# Reading an Interface One Substitution at a Time: A Nanobody Against an SCP2 Domain-Containing Protein

## The starting design

The target is an SCP2 domain-containing protein from Myxococcota, and the sequence used may be one domain of it. The binder is a nanobody, a single antibody domain of 112 residues that usually meets its target through three loops, CDR1, CDR2 and CDR3.

Target sequence: MWVMTTAREIMNDAQAKIQQKPDEARLVGAIYKFVLEGDDGGTWIVDLTDSPSVEERDGESPCTIKMSTSDFVSMMTGSESPQVLFFAGKLHIDGDVMLALRLQSLRQLLSS

Starting nanobody sequence: EVQLVESGGGLVQAGGSLRLSCVASGITLSGRFLAWYRQPPGNERDWVATIWNGRTKYADSVKGRFTVSRDNAKNTLYLQMNSLEPEDTATYYCWDLEENIWGQGTLVTVSS

This is the structural model for those sequences.
């Protein structure tokens, strides 16, 4: 079984990938706040602007994404699309509509 | 060049109705993830409605009063707004996820 398939493991891997590819992270050019509910949940700030980082903390963000940890894992591993989760009420977006585009770019960046 | 042009806004009395149009050029709207947003005076943009692959979803504040639809032959996205309230006063924008583009907006003013 995949030990690396928890939300925290995905976020830790995301930090490493963003540090390896800072120019690609800056192309996304957004700050996301993820509020993940359930086992291994928490709040993360994914900053893809001038100094890319993934940190477990609360903060200001133009884009807040609320979803379960299991749905987050499914989305980030490619088992489920953000659009399907959004229409099913499993992914809640608070903020600018550009969030939906940047979510797809974020997922592509993190799965490379 | 890809463009979205909103129209149909105006001054309307509370309880009234308006239909907004968003005409696209340079892209075909069929099958796309499209949304309506609104920006009340002095406030940030708020999500209103989304349509994708025949599925629709609405913000709670407009559910049951607003209907999003698409006419593929006219390459036009619509927002039918019924039972308008003064709180619906805003500039309304259509948005396309794939191109990440907005129109210039159309102003709706609802008077009491």
């Amino acid at each position: 079984m995949w030990v690396m398939t928890t939300a925290r493991e995905i976020m830790n891997d995301a930090q490493a990938k963003i540090q390896q590819k800072p120019d690609e992270a800056r192309l996304v050019g957004a700050i996301y706040k993820f509020v993940l509910e359930g086992d291994d949940g928490g709040t993360w700030i994914v900053d893809l602007t001038d100094s890319p980082s993934v940190e477990e903390r609360d903060g200001e963000s133009p884009c807040t994404i609320k979803m379960s940890t299991s749905d987050f894992v499914s989305m980030m591993t490619g088992s489920e699309s953000p659009q399907v989760l959004f229409f099913a009420g499993k992914l809640h977006i608070d903020g600018d509509v550009m969030l939906a585009l940047r979510l797809q770019s974020l997922r592509q960046l993190l799965s490379s | 060049e890809v463009q979205l042009v909103e129209s149909g806004g105006g001054l309307v009395q509370a309880g009234g109705s308006l239909r907004l149009s968003c005409v696209a050029s340079g892209i075909t709207l069929s099958g796309r993830f499209l949304a309506w947003y609104r920006q009340p005076p002095g406030n940030e943009r708020d999500w209103v409605a989304t349509i994708w692959n025949g599925r629709t979803k609405y913000a709670d504040s407009v559910k049951g009063r607003f209907t999003v639809s698409r006419d593929n032959a006219k390459n036009t996205l619509y927002l039918q707004m019924n039972s308008l309230e003064p709180e619906d006063t805003a500039t309304y924008y259509c948005w396309d996820l794939e191109e990440n583009i907005w129109g210039q907006g159309t102003l709706v003013t609802v008077s009491s």

Residues in both chains are numbered sequentially, so nanobody positions may differ from standard antibody schemes. Every structure and every change in binding described here was computed; none was measured in a laboratory.

In the starting model, the nanobody sat on a largely greasy patch of the target built from helical residues F86, F87, V97, M98 and L101, with the more polar Q83, R102 and Q104 nearby. From CDR1, F33 packed against target residues Q83, F86 and F87. From CDR2, T50 and R55 lay against F87, W52 covered Q83, V84 and F87, and K57 packed on F86 and F87 while its side chain hydrogen-bonded to the backbone of F86. From CDR3, L97 rested on L101. Two framework tryptophans completed the contact, W47 on F86 and W102 on M98.

This design was the first template. Each mutant was compared with the template of the moment and replaced it only if predicted to bind better.

## 1. F33A

F33, in CDR1, packed its aromatic ring against target residues Q83, F86 and F87. The substitution F33A cut that side chain back to a single methyl group.

F33A, when placed in the template, was predicted to shift binding unfavorably, by a plain margin. The template stayed as it was. The modelling gave no dependable placement for A33, so its contacts cannot be described. The likely reason is lost size: alanine has too little surface to replace a phenylalanine ring against greasy neighbors.

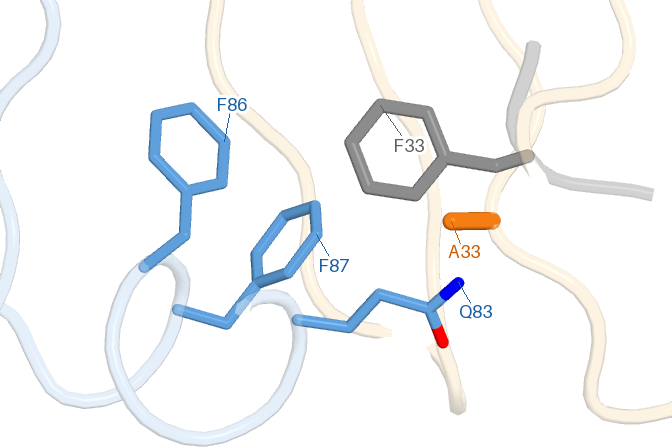
Close-up of F33A, with the old side chain in gray, the new one in orange and target residues Q83, F86 and F87 in blue. Dashes in these pictures mark polar contacts in a single prediction; the text follows the consensus of the predictions, so the two can differ.

## 2. L97V

L97, in CDR3, packed on target residue L101. The substitution L97V kept the side chain greasy but made it shorter and branched it closer to the backbone.

L97V was predicted to be favorable for binding, a plain gain, and the mutant became the new template. V97 packed on both L101 and R102, and its backbone hydrogen-bonded to R102. Two other CDR3 residues, W95 and N100, also came to rest on R102. A plausible reading is that the smaller side chain let the loop settle closer to the target.

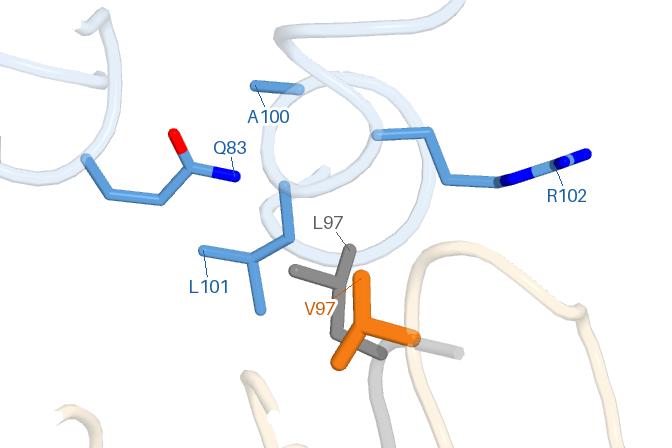
Close-up of L97V with target residues Q83, A100, L101 and R102.

## 3. F33W

In the new template, F33 packed on target residues Q83, F86, F87 and L101. The substitution F33W kept an aromatic side chain there but enlarged it.

With F33W, the complex was predicted to form less readily, a plain loss, so the template did not change. W33 touched the same four target residues as F33 had, and the contacts therefore do not explain the result. Tryptophan's extra bulk may have fitted less comfortably, but that is only an inference.

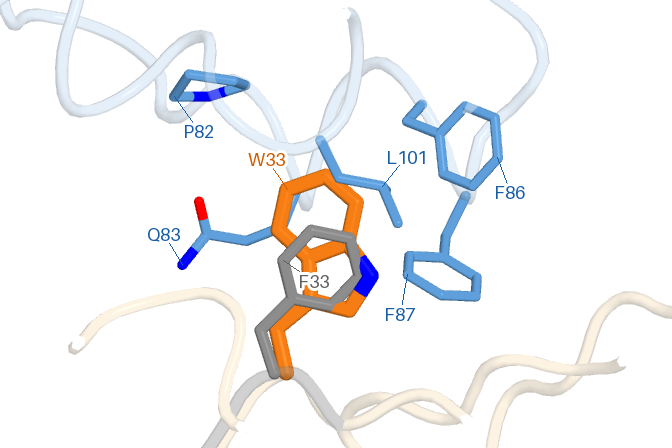
Close-up of F33W with target residues P82, Q83, F86, F87 and L101.

## 4. W52V and R55F

This mutant carried two substitutions in CDR2. W52 packed on target residues Q83, V84 and F87, and R55 packed on F87. W52V replaced a large aromatic side chain with a small greasy one, while R55F replaced a long, positively charged side chain with an uncharged aromatic ring.

In silico, the pair was expected to lower affinity for the target by a large amount, and the template was kept. Neither new residue could be placed with confidence. Losing the broad surface of W52 may have contributed, as may losing the charge of R55, but the two changes were made together and the result cannot be divided between them.

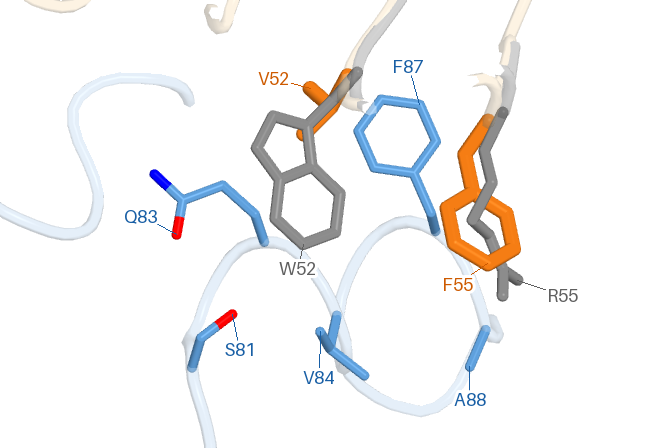
Close-up of W52V and R55F, laid onto the earlier design's pose, with target residues S81, Q83, V84, F87 and A88.

## 5. F33I and E98T

Here a CDR1 change was joined to one in CDR3. F33 packed on target residues Q83, F86, F87 and L101. The side chain of E98 hydrogen-bonded to Q83, S105 and the backbone of Q104 and packed on Q104, while its own backbone hydrogen-bonded to R102. F33I exchanged an aromatic ring for a branched aliphatic side chain, and E98T exchanged a negative charge for a small neutral polar group.

The pair was likely a setback, and a large one by prediction. The template stood. No reliable pose emerged for I33 or T98. One substitution removed aromatic surface and the other removed a charge; either could have mattered, and this mutant cannot separate them.

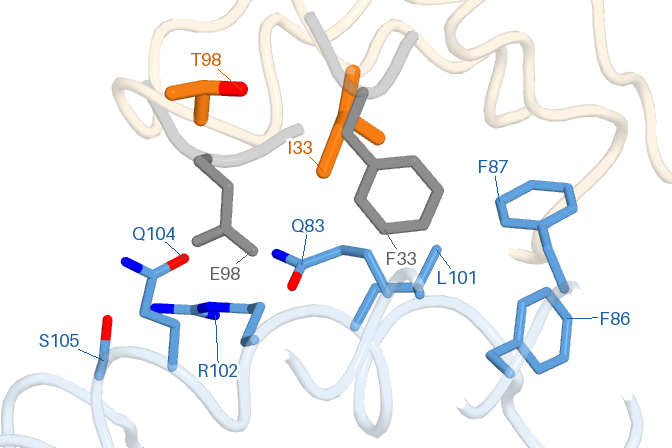
Close-up of F33I and E98T with target residues Q83, F86, F87, L101, R102, Q104 and S105.

## 6. T50K

T50, in CDR2, made only glancing contact with target residues F86, F87 and L101. The substitution T50K put a long, positively charged side chain in place of a small neutral one.

Placed in the template, T50K was predicted to shift binding strongly in the unfavorable direction, and it was not carried forward. The position of K50 could not be modelled with confidence. The probable difficulty is a bulky charge facing three greasy side chains. Light contact in the template did not mean that the position would tolerate any residue.

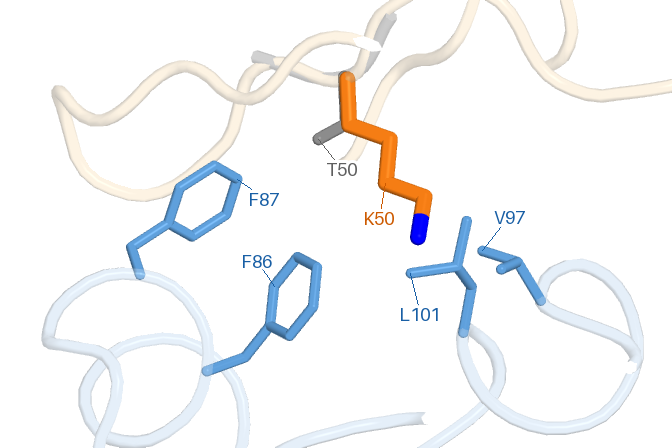
Close-up of T50K, laid onto the earlier design's pose, with target residues F86, F87, V97 and L101.

## 7. R55T

R55, in CDR2, packed its long side chain on target residue F87. The substitution R55T left a short, neutral, polar side chain, this time with W52 intact.

R55T was predicted to be highly unfavorable for binding, and the template was retained. The model offered no trustworthy contacts for T55. Threonine lacks both the reach and the positive charge of arginine, and either loss could account for the result.

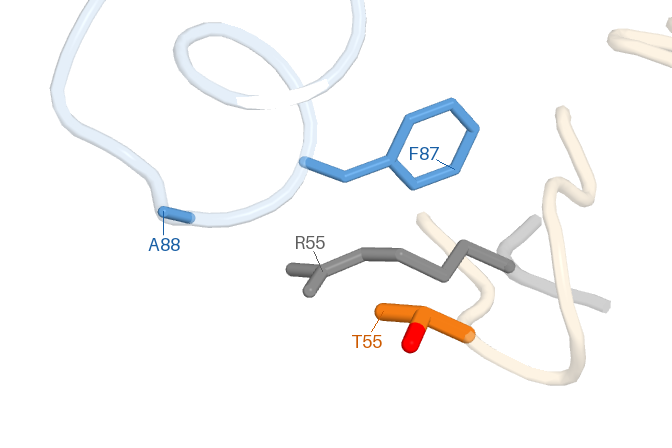
Close-up of R55T with target residues F87 and A88.

## 8. E98R

E98, in CDR3, hydrogen-bonded through its side chain to target residues Q83 and S105 and to the backbone of Q104, on which it also packed. Its backbone hydrogen-bonded to R102. The substitution E98R reversed the charge from negative to positive.

The complex was predicted to form much less readily with E98R, so the template remained in place. R98 had no clear modelled position. A likely cause is charge: a second positive group was placed near the target's own R102.

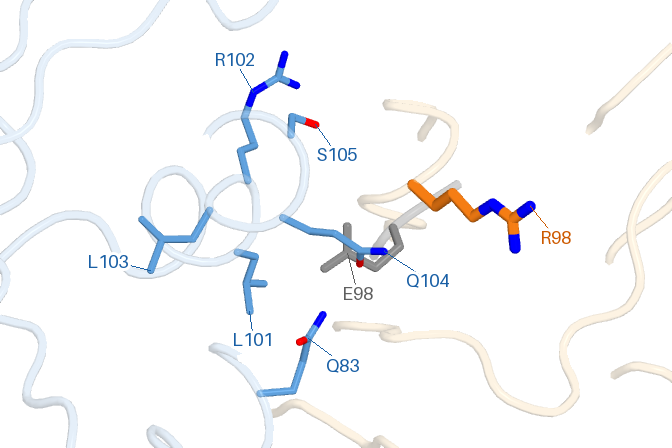
Close-up of E98R with target residues Q83, L101, R102, L103, Q104 and S105.

## 9. E98D

The same E98, with the same contacts to target residues Q83, R102, Q104 and S105, was next shortened. The substitution E98D kept the negative charge but removed one carbon from the side chain.

In silico, E98D was expected to raise affinity for the target, a plain improvement, and the mutant became the new template. Yet D98 only brushed Q83 and R102, and the hydrogen bonds listed for E98 were absent. The contacts therefore do not account for the gain. What can be said is that the negative charge was preserved.

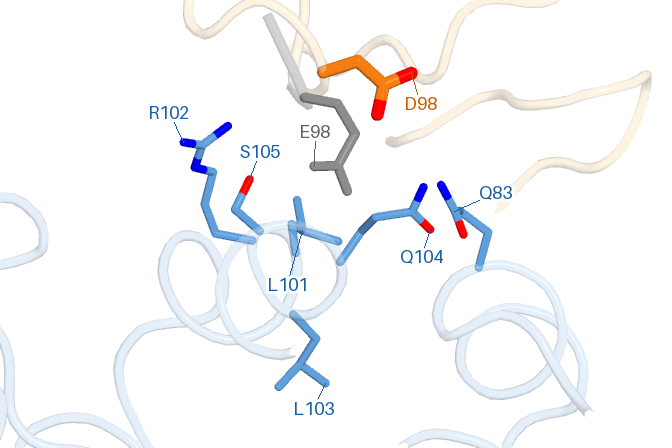
Close-up of E98D with target residues Q83, L101, R102, L103, Q104 and S105.

## 10. T56M

T56, in CDR2, lay at the margin of the interface, in faint contact with target residue F87. The substitution T56M introduced a longer, greasier side chain.

T56M was likely a wash, with predicted binding about the same, and the template was left alone. M56 touched F87 as lightly as T56 had. The unchanged contact fits the neutral outcome: the added greasy surface apparently found little to cover.

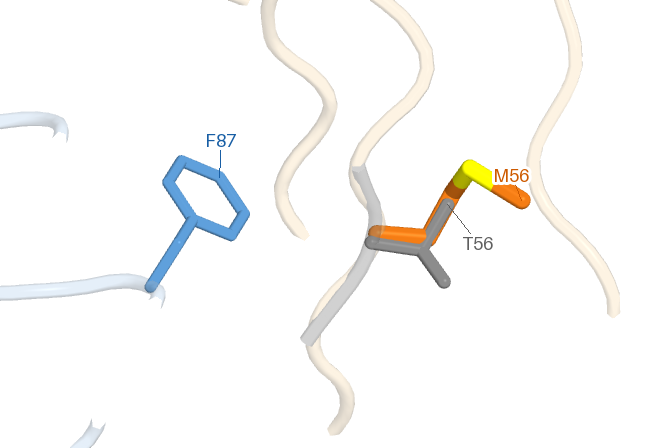
Close-up of T56M with target residue F87.

## 11. I51L and R55K

This mutant changed two CDR2 residues. I51 barely reached target residue F87, while R55 packed on it. I51L rearranged a greasy side chain without changing its size, and R55K replaced one long, positively charged side chain with another.

Together, the substitutions were predicted to shift binding strongly in the favorable direction, and the mutant became the new template. L51 and K55 touched F87 much as their predecessors had. Elsewhere, D98 gained a side-chain hydrogen bond to Q83 and a backbone hydrogen bond to R102, while Y37 lost a hydrogen bond to the backbone of M98 and W102 lost its packing on M98. The improved contacts of D98 may have helped, but the share owed to each substitution is unknown.

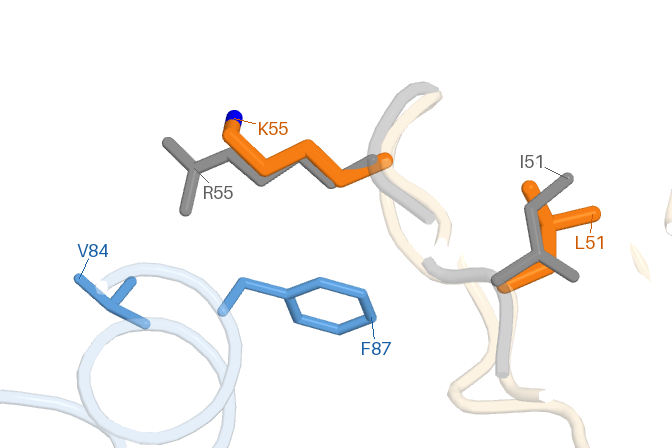
Close-up of R55K and I51L with target residues V84 and F87.

## 12. F33R and V97I

In this template, F33 packed on target residues Q83, F87 and L101, while V97 packed on L101 and hydrogen-bonded through its backbone to R102. F33R put a positive charge in place of the aromatic ring, and V97I lengthened a greasy side chain.

The pair was predicted to be very unfavorable for binding, and the template was kept. Neither R33 nor I97 was placed reliably. A charge among greasy target residues is a reasonable suspect, but V97I was present too and its effect was not isolated.

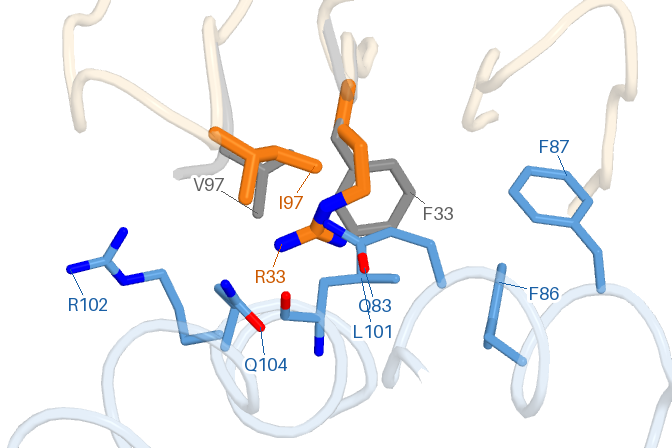
Close-up of F33R and V97I, laid onto the earlier design's pose, with target residues Q83, F86, F87, L101, R102 and Q104.

## 13. L51M and K57F

Both substitutions fell in CDR2. L51 made slight contact with target residue F87. K57 packed on F86 and F87, and its side chain hydrogen-bonded to the backbone of F86. L51M brought in a more flexible greasy side chain, and K57F replaced a charged one with an aromatic ring.

With both in place, the complex was predicted to form far less readily, and the template did not change. The contacts of M51 and F57 remained unresolved. Phenylalanine's side chain cannot make the hydrogen bond that K57 made, which may have been costly, though L51M could also have contributed.

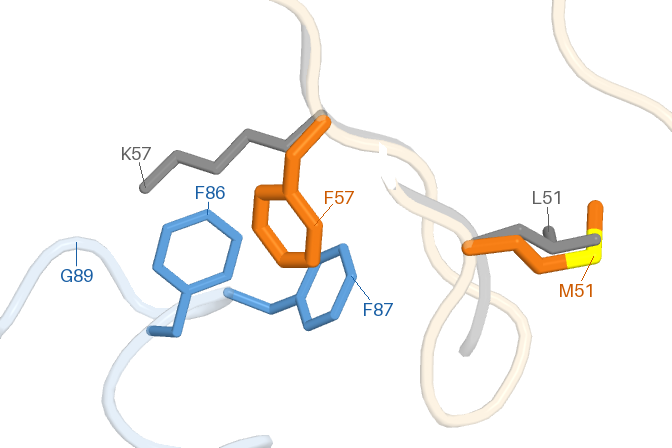
Close-up of K57F and L51M, laid onto the earlier design's pose, with target residues F86, F87 and G89.

## 14. F33E

F33 still packed on target residues Q83, F87 and L101. The substitution F33E, made alone, replaced its ring with a negatively charged side chain.

In silico, F33E was expected to lower affinity sharply, and the template was retained. E33 had no well-defined pose. The probable reason is that a charged group is poorly suited to a place beside F87 and L101.

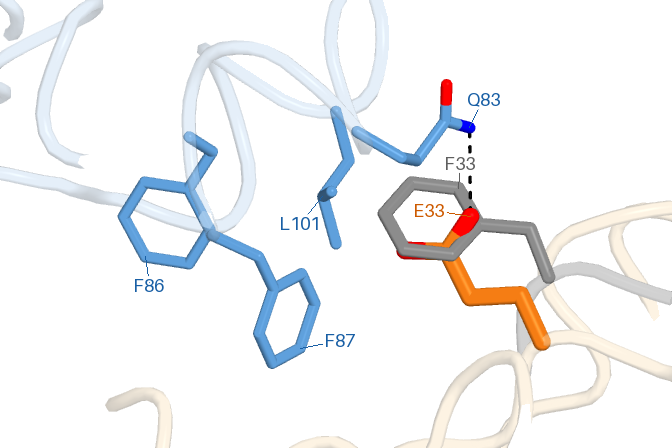
Close-up of F33E with target residues Q83, F86, F87 and L101.

## 15. V97T

V97, in CDR3, packed on target residue L101, and its backbone hydrogen-bonded to R102. The substitution V97T changed the shape very little but exchanged a methyl group for a hydroxyl.

V97T was likely a setback, predicted to be large, and the template stood. No firm placement was found for T97. Since the two side chains are so alike in size, the added polarity against L101 is the likeliest cause.

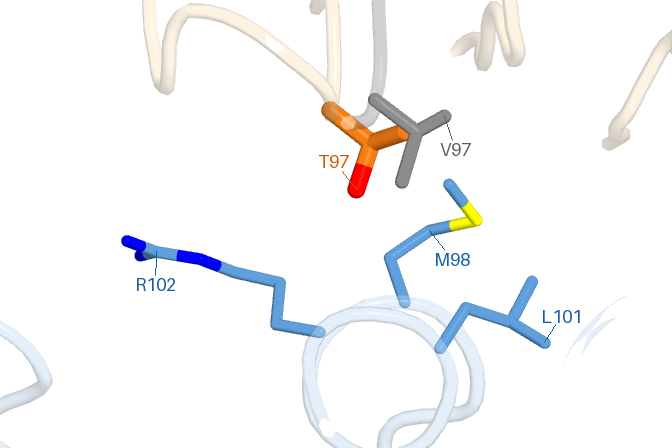
Close-up of V97T with target residues M98, L101 and R102.

## 16. W95S

W95, in CDR3, packed on target residues M98, L101 and R102. The substitution W95S replaced the largest natural side chain with one of the smallest, and a polar one.

Placed in the template, W95S was predicted to shift binding strongly in the unfavorable direction, and it was not adopted. S95 could not be positioned with confidence. Serine cannot cover the surface that tryptophan covered, which probably explains the loss.

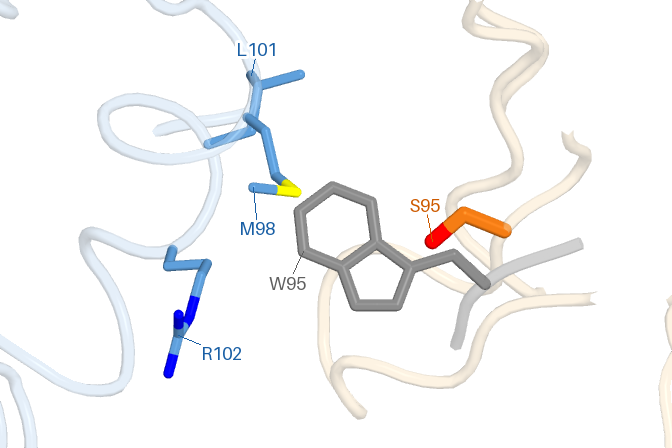
Close-up of W95S with target residues M98, L101 and R102.

## The best design

The best design was the template set by I51L and R55K, which also carried L97V and E98D. It was predicted to bind far better than the starting design.

Best nanobody sequence: EVQLVESGGGLVQAGGSLRLSCVASGITLSGRFLAWYRQPPGNERDWVATLWNGKTKYADSVKGRFTVSRDNAKNTLYLQMNSLEPEDTATYYCWDVDENIWGQGTLVTVSS

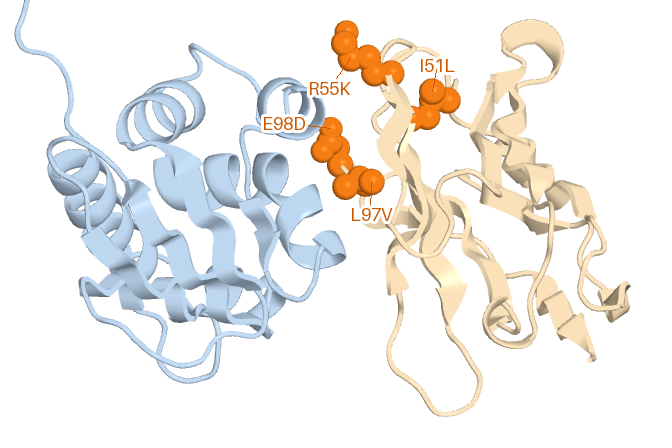
The whole complex, with the target in pale blue, the nanobody in pale orange and the side chains that differ from the start shown as orange spheres.

## What this target wants from a binder

The predictions favor a greasy, partly aromatic nanobody surface over target residues F86, F87, M98 and L101, with a few well-placed polar groups around it.

At position 33, they favor phenylalanine. Alanine and the larger tryptophan were each predicted to be worse, and glutamate much worse; isoleucine and arginine also fared badly, but only alongside other changes. At position 95, they favor keeping tryptophan's broad surface over serine. At position 97, they favor a compact, greasy valine: leucine was predicted to be weaker and threonine much weaker, while isoleucine was tried only in a pair.

Position 98 appears to want a negative charge on a short side chain. Aspartate was preferred to glutamate, arginine was strongly disfavored, and threonine failed only in company. At position 55, a long, positively charged side chain is favored. Threonine was poor, and lysine appeared in the best design, although its advantage over arginine cannot be separated from I51L.

Position 50 favors a small neutral threonine over lysine. Keeping W52 and K57 is prudent, since both make substantial modelled contacts, but their replacements were tested only in pairs. Position 56 seems to matter little, at least between threonine and methionine.

What the predictions advise against is placing charge where the nanobody meets the greasy patch, trimming its large aromatic side chains, or reversing the charge near R102. They also caution that a contact list is an incomplete guide: F33W kept its contacts and was predicted to lose, while E98D gave up several and was predicted to gain.